# Reshaping a nanobody against MazF

The target is the mRNA interferase MazF from the Rhizobium/Agrobacterium group: MKRGDVVTVILSSDLGKPRPAVVVQTDSMTESQLRTLLVCPITSFSSGPSIFRVPVEPTSTNGLKLQSEVMVDKISPASRQRIGDVIGTFDDVTMRRVERSMALALGFAG

The starting nanobody is: QVQLQESGGGLVQAGGSLRLSCAASGYTSSNPPMGWYRQAPGKEREFVAAIYSESDTNYADSVKGRFTISRDNAKNTVYLQMNSLKPEDTAVYYCAARISTAGNDLYWGQGTQVTVSS

In silico complex, binder last:
């Protein structure tokens, strides 16, 4: 599992259906003894334009089935046991958009 | 074949305690997310508790402080300790597991009856 992987994650408080999310942390954190991974959830629900949401189209390589948004505004830790399958990966262009949106959300880009 | 077998149900007086067990087998994942749901007559099945890891558990508001979920990974068994039981806790209790073998399906046990008399 590496940065840019699209995974399934149980984000609910119950044993609800796993939802797609993208791993956004550096690979050395994933390889560490830390018990959680930083992920951004992915939704097929349109919220309208936002610089904190990254639109992504489904592709054979990213594993998504519907037009979706990466919810950078909902970056969160998920315990490793909540993470199910790797269903795909984002390309470099998509990941640079996600990175840019995270920099804005975290105040690094002014 | 994934199998979940509950035990430990029964009749108990209000204020009493019960411990439910759920033995899991038939899968190769280690320590899948597991939990408990319950269904009273004429009501929808409702969430009770879930365990993802030793430090990642969740409870329904109606049972917080009274129920404790735990796991023995060596036995593939999940427990629900139910203290300070109330008549409202009367239900069939179902063990559930989220197994990553056929698209992360939710698997269910057959249920165990808990009856709390007043």

The nanobody sits on MazF's loop from Ile10 to Pro18 and reaches the nearby Ser79 and Arg82. Numbering is sequential along each chain, not by an antibody scheme. Nothing here is measured: all structures and effects on binding are computed.

Each mutant is compared with the template, the best design so far. Changed residues belong to the nanobody, and the residues they touch to MazF.

## CDR1 and CDR2

Pro33 rests against MazF's Ile10. Is predicted binding lower or higher after Pro33 to Arg? Lower. The arginine only grazes Ile10, Leu15 and Gln81 through Gly84. A positive charge probably fits poorly between those hydrophobic residues and Arg82.

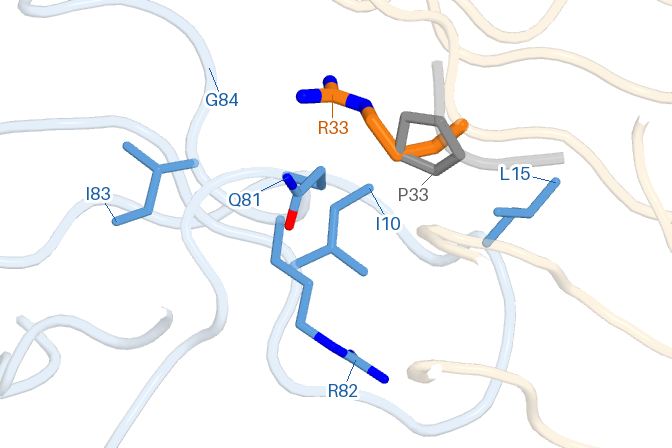
Pro33 to Arg near Ile10, Leu15 and Arg82, with the old side chain gray, the new one orange and target residues blue. Dashes in these pictures mark polar contacts in a single prediction; some don't hold up in repeat predictions, and the text doesn't count them.

Asn58 lies against MazF's Ser13. Would Asn58 to Leu make the nanobody worse or better at binding? Far worse, by prediction. The mutant cannot be placed reliably on MazF. Leucine is similar in size but cannot hydrogen-bond, which may matter beside this polar loop.

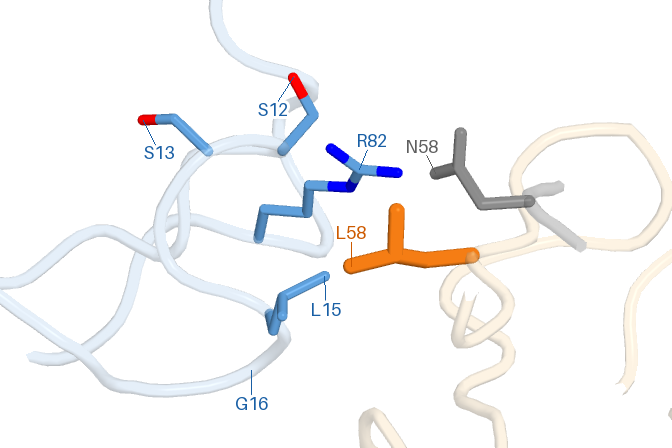
Asn58 to Leu near the target's Ser12 and Ser13.

With that same Ser13 contact changed by Asn58 to Tyr, does the nanobody bind more or less avidly? Much less, the model suggests, and again no dependable complex emerges. Both results fit a spot that needs a side chain both small and polar.

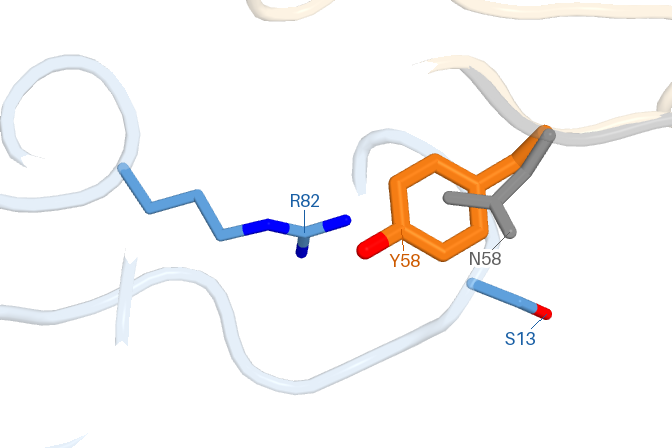
Asn58 to Tyr, laid onto the template's pose, near Ser13 and Arg82.

## CDR3 and its neighbors

Arg98 hydrogen-bonds to the backbone of MazF's Leu15 and Gly16 and packs against Ile10 and Pro18. Asn104 also meets Pro18, while Asn31 brushes Gln81 and Ser100 brushes Gly84 and Asp85. Up, down, or flat: predicted binding after Asn31 to Thr, Arg98 to Leu, Ser100 to Pro and Asn104 to Ser? Sharply down, with no trustworthy pose. Losing the arginine's hydrogen bonds is a plausible cause, though no change is isolated.

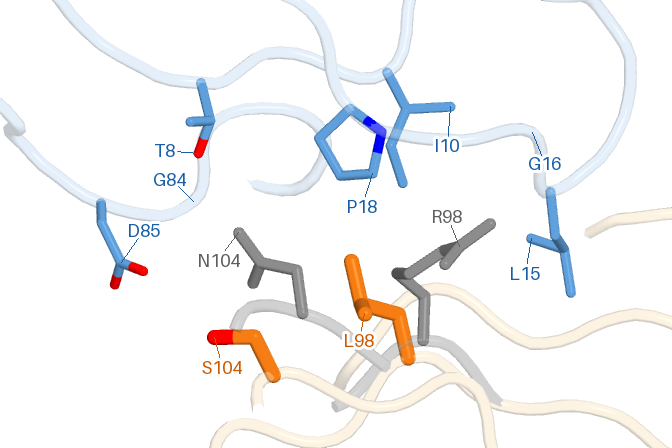
Arg98 to Leu and Asn104 to Ser, laid onto the template's pose, near Leu15, Gly16 and Pro18.

Asp105 has no lasting contact with MazF. Is modelled binding lower or higher when Asp105 to Arg joins Asn31 to Thr, Arg98 to Leu and Asn104 to Ser? Much lower, and the placement is again uncertain. Ser100 is intact here, so suspicion falls on the three shared changes.

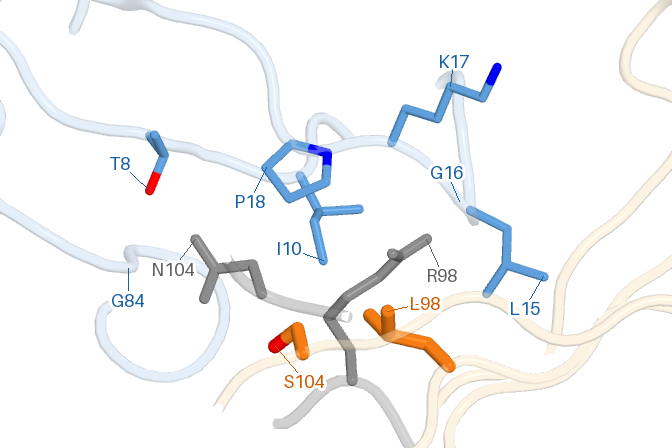
Arg98 to Leu and Asn104 to Ser near Ile10, Gly16 and Pro18.

Asn104 packs only against MazF's Pro18. Would Asn104 to Trp make the nanobody worse or better? Better, by prediction, and this mutant becomes the template. Tryptophan hydrogen-bonds to Thr8 and covers Ile10, Pro18, Ile83 and Gly84. Its broad ring seems to fill a largely nonpolar patch, outweighing the contacts lost by the nanobody's Pro33 with Ile10 and Arg98 with Pro18.

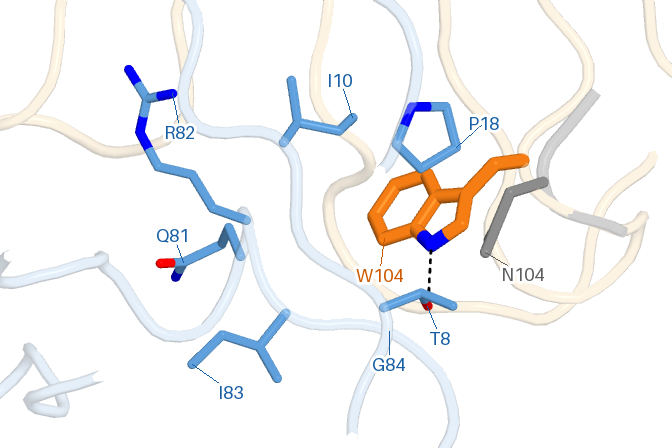
Asn104 to Trp among Thr8, Ile10, Pro18, Ile83 and Gly84.

Ala97 just reaches MazF's Leu15. After Ala97 to Trp, is binding more or less avid? Far less, the model suggests. The ring finds no steady contact and the nanobody shifts, costing its Tyr37 a hydrogen bond to Leu15's backbone and loosening its packing on Ile10 and Ser79. There is probably no room for such bulk.

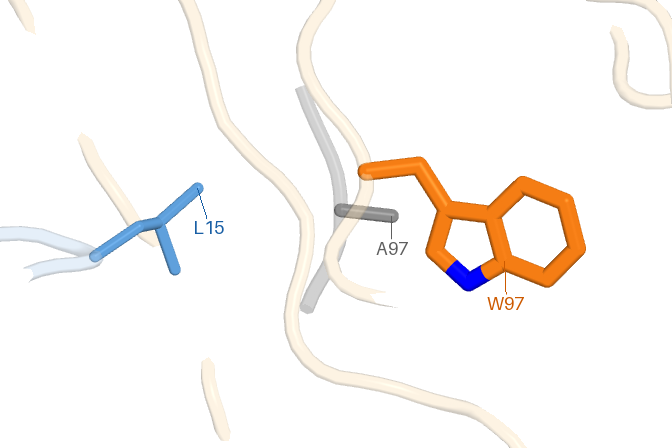
Ala97 to Trp beside the target's Leu15.

## The loops around MazF's Ile10 and Arg82

Tyr52 packs against MazF's Ile10, Leu15, Gln81 and Arg82 and hydrogen-bonds to Asp14's backbone. Asp56 has a hydrogen bond to Ser79 and a salt bridge with Arg82, while Gly35 skims Leu15 and Ser53 skims Gln81. Up, down, or flat: predicted binding after Gly35 to Ala, Tyr52 to Arg, Ser53 to Arg and Asp56 to Ser? Steeply down, with no credible complex. Together the changes remove a ring and an acid and add two positive charges near Arg82, any of which could hurt.

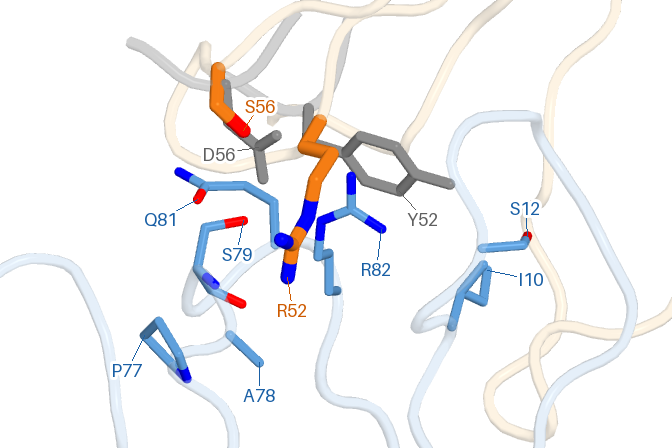
Tyr52 to Arg and Asp56 to Ser, laid onto the template's pose, near Ile10, Ser79 and Arg82.

Trp104 spans MazF's patch from Thr8 and Pro18 to Gly84. Is computed binding lower or higher after Trp104 to Glu? Much lower, and the model cannot settle on a pose. Glutamate does worse than the original asparagine, suggesting that charge on this nonpolar patch costs more than the lost ring alone.

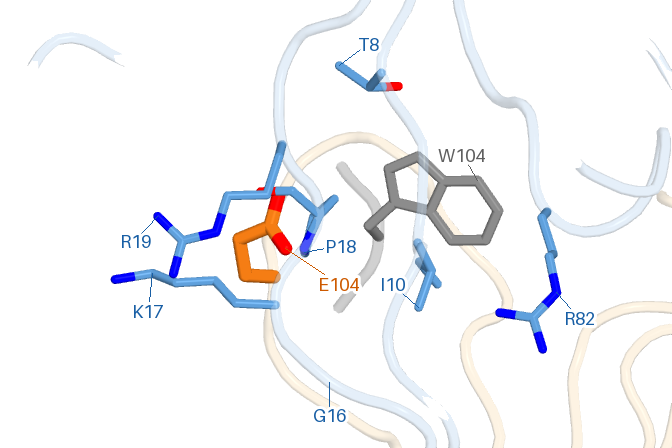
Trp104 to Glu, laid onto the template's pose, near Thr8, Ile10 and Pro18.

Asn31 and Pro33 lightly touch MazF's Gln81, Tyr52 covers Ile10 and Leu15, and Arg98 holds the loop's backbone. Would Asn31 to Gln, Pro33 to Ile, Tyr52 to Phe and Arg98 to Glu make binding worse or better? Far worse, by prediction, with no reliable placement. Glutamate cannot donate arginine's hydrogen bonds, a likely but unisolated cause.

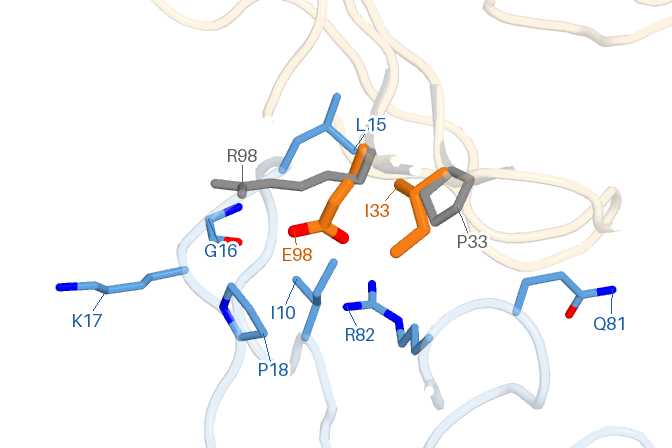
Arg98 to Glu and Pro33 to Ile, laid onto the template's pose, near Ile10, Leu15 and Gly16.

Ser100 only brushes MazF's Gly84 and Asp85. After Ser100 to Arg, is binding more or less avid? More avid, the model suggests, and the change is carried forward. Arginine hydrogen-bonds to Ile83's backbone, apparently reaching a partner too distant for serine.

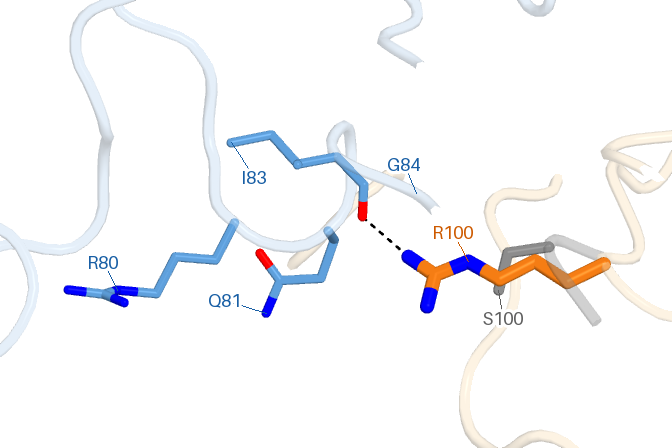
Ser100 to Arg near Gln81, Ile83 and Gly84.

Tyr52 offers MazF both ring packing and a hydrogen bond to Asp14's backbone. Up, down, or flat: predicted binding after Tyr52 to Phe alone? Flat, so the template stays. Phenylalanine gives up that bond and the Gln81 contact but still packs against Ile10, Leu15 and Arg82. The hydroxyl seems dispensable.

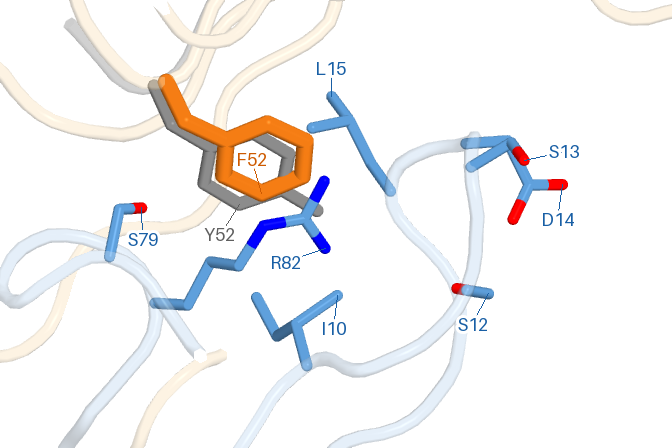
Tyr52 to Phe among Ile10, Asp14, Leu15 and Arg82.

## The center and rim of the interface

Gly103 makes no steady contact with MazF. Is modelled binding lower or higher after Gly103 to Ser? Neither; it is essentially the same, and glycine stays. Serine also finds no partner, while the neighboring Trp104 trades its hydrogen bond to Thr8 for packing on Ile83.

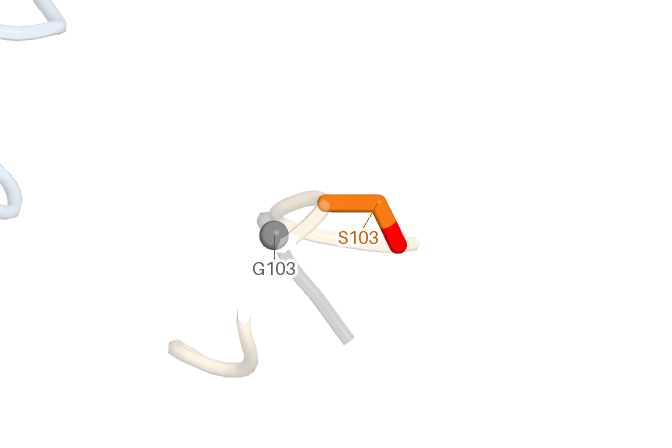
Gly103 to Ser, with no target residue close enough to draw.

Arg98 packs against MazF's Ile10 and bonds to the backbone of Leu15 and Gly16. Would Arg98 to Met make the nanobody worse or better? Far worse, by prediction, with no convincing pose. Methionine is long and flexible but lacks the charged, hydrogen-bonding tip. This single change suggests that losing that tip could also explain the leucine and glutamate mutants.

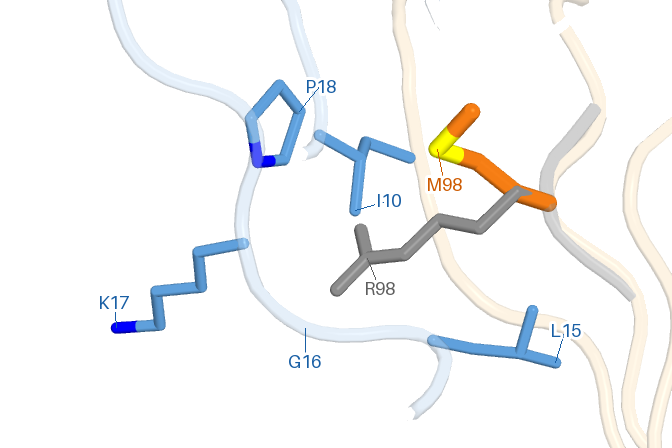
Arg98 to Met, laid onto the template's pose, near Ile10, Leu15 and Gly16.

Tyr52 stretches from MazF's Ile10 and Leu15 to Gln81 and Arg82. After Tyr52 to Ile, is binding more or less avid? Much less, the model suggests. Isoleucine keeps only Gln81 and Arg82. Since phenylalanine is tolerated, the position seems to need an aromatic ring's reach, beyond mere hydrophobicity.

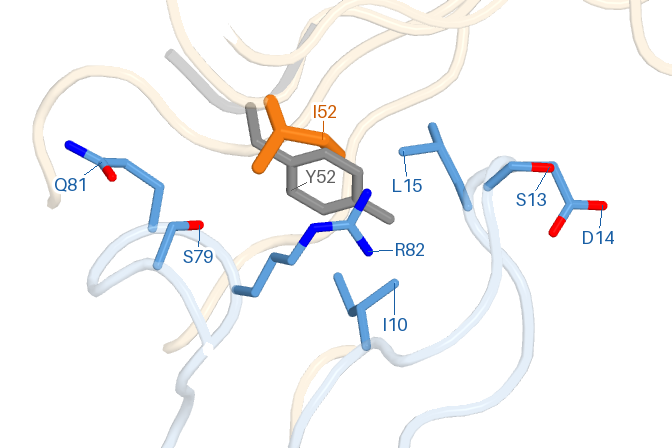
Tyr52 to Ile near Ile10, Leu15, Gln81 and Arg82.

Ser55 grazes MazF's Arg35, Thr57 and Thr101 have no steady partners, and Tyr52 has the contacts just described. Up, down, or flat: predicted binding after Tyr52 to Phe, Ser55 to Asp, Thr57 to Ile and Thr101 to Gln? Up, and all four enter the template. Asp55 forms a salt bridge with Arg35, Phe52 keeps the main ring packing, and Ile57 and Gln101 gain no contact. Phe52 alone is neutral, so the bridge is the likeliest explanation, though it is not tested separately.

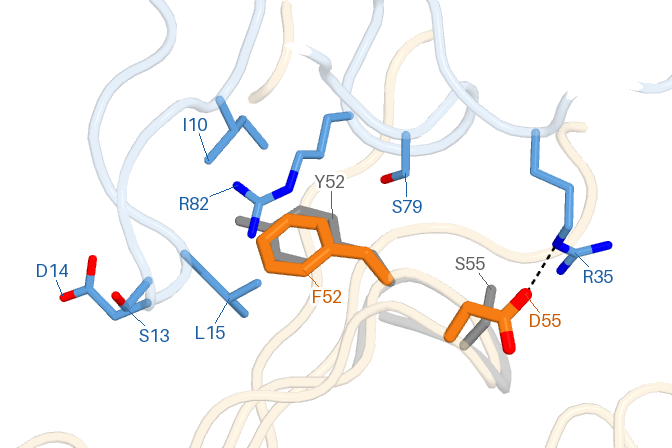
Tyr52 to Phe and Ser55 to Asp near Ile10, Leu15, Arg35 and Arg82.

Asp55 and Asp56 pair with MazF's Arg35 and Arg82, while Asn31 and Ser53 lightly touch Gln81. Is computed binding lower or higher after Asn31 to Arg, Ser53 to Thr, Asp55 to Leu and Asp56 to Ile? Lower. The nanobody shifts: Ile56 packs against Ile10, Gln81 and Arg82, Thr53 meets Gly84, and Arg31 and Leu55 find no partner. The new packing probably cannot repay the loss of both salt bridges and Tyr37's hydrogen bond.

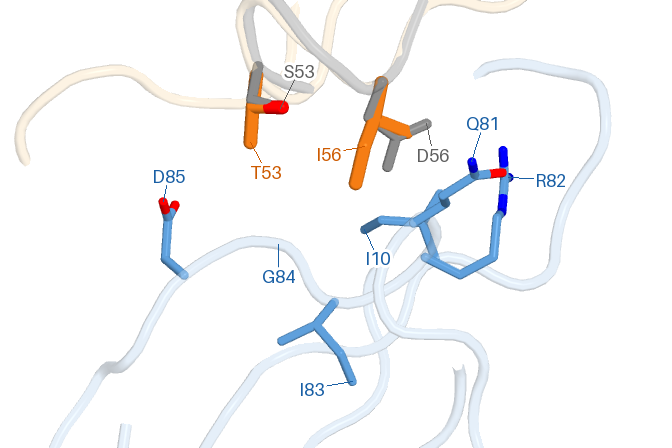
Asp56 to Ile and Ser53 to Thr near Ile10, Arg82 and Gly84, with the template laid onto the new pose.

## What MazF wants from a binder

The best design carries Phe52, Asp55, Ile57, Arg100, Gln101 and Trp104, and is predicted to bind far better than the start: QVQLQESGGGLVQAGGSLRLSCAASGYTSSNPPMGWYRQAPGKEREFVAAIFSEDDINYADSVKGRFTISRDNAKNTVYLQMNSLKPEDTAVYYCAARIRQAGWDLYWGQGTQVTVSS

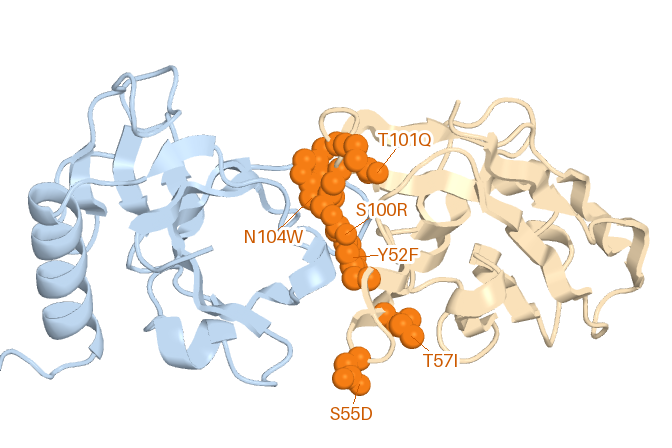
The final complex, with MazF pale blue, the nanobody pale orange and side chains that differ from the start as orange spheres.

The predictions favor gripping the backbone of MazF's Leu15 and Gly16 with the nanobody's Arg98, supported by Tyr37, and keeping the small, polar Asn58 at Ser13. They favor an aromatic ring at position 52 over Ile10 and Leu15, and tryptophan at 104 across Ile10 and Pro18. At the rim, they favor arginine at 100 to reach the backbone around Gln81 to Ile83 and, less certainly, aspartates at 55 and 56 facing Arg35 and Arg82.

They argue against replacing Arg98, adding bulk at 97, or placing arginine at 33, leucine or tyrosine at 58, isoleucine at 52 or glutamate at 104.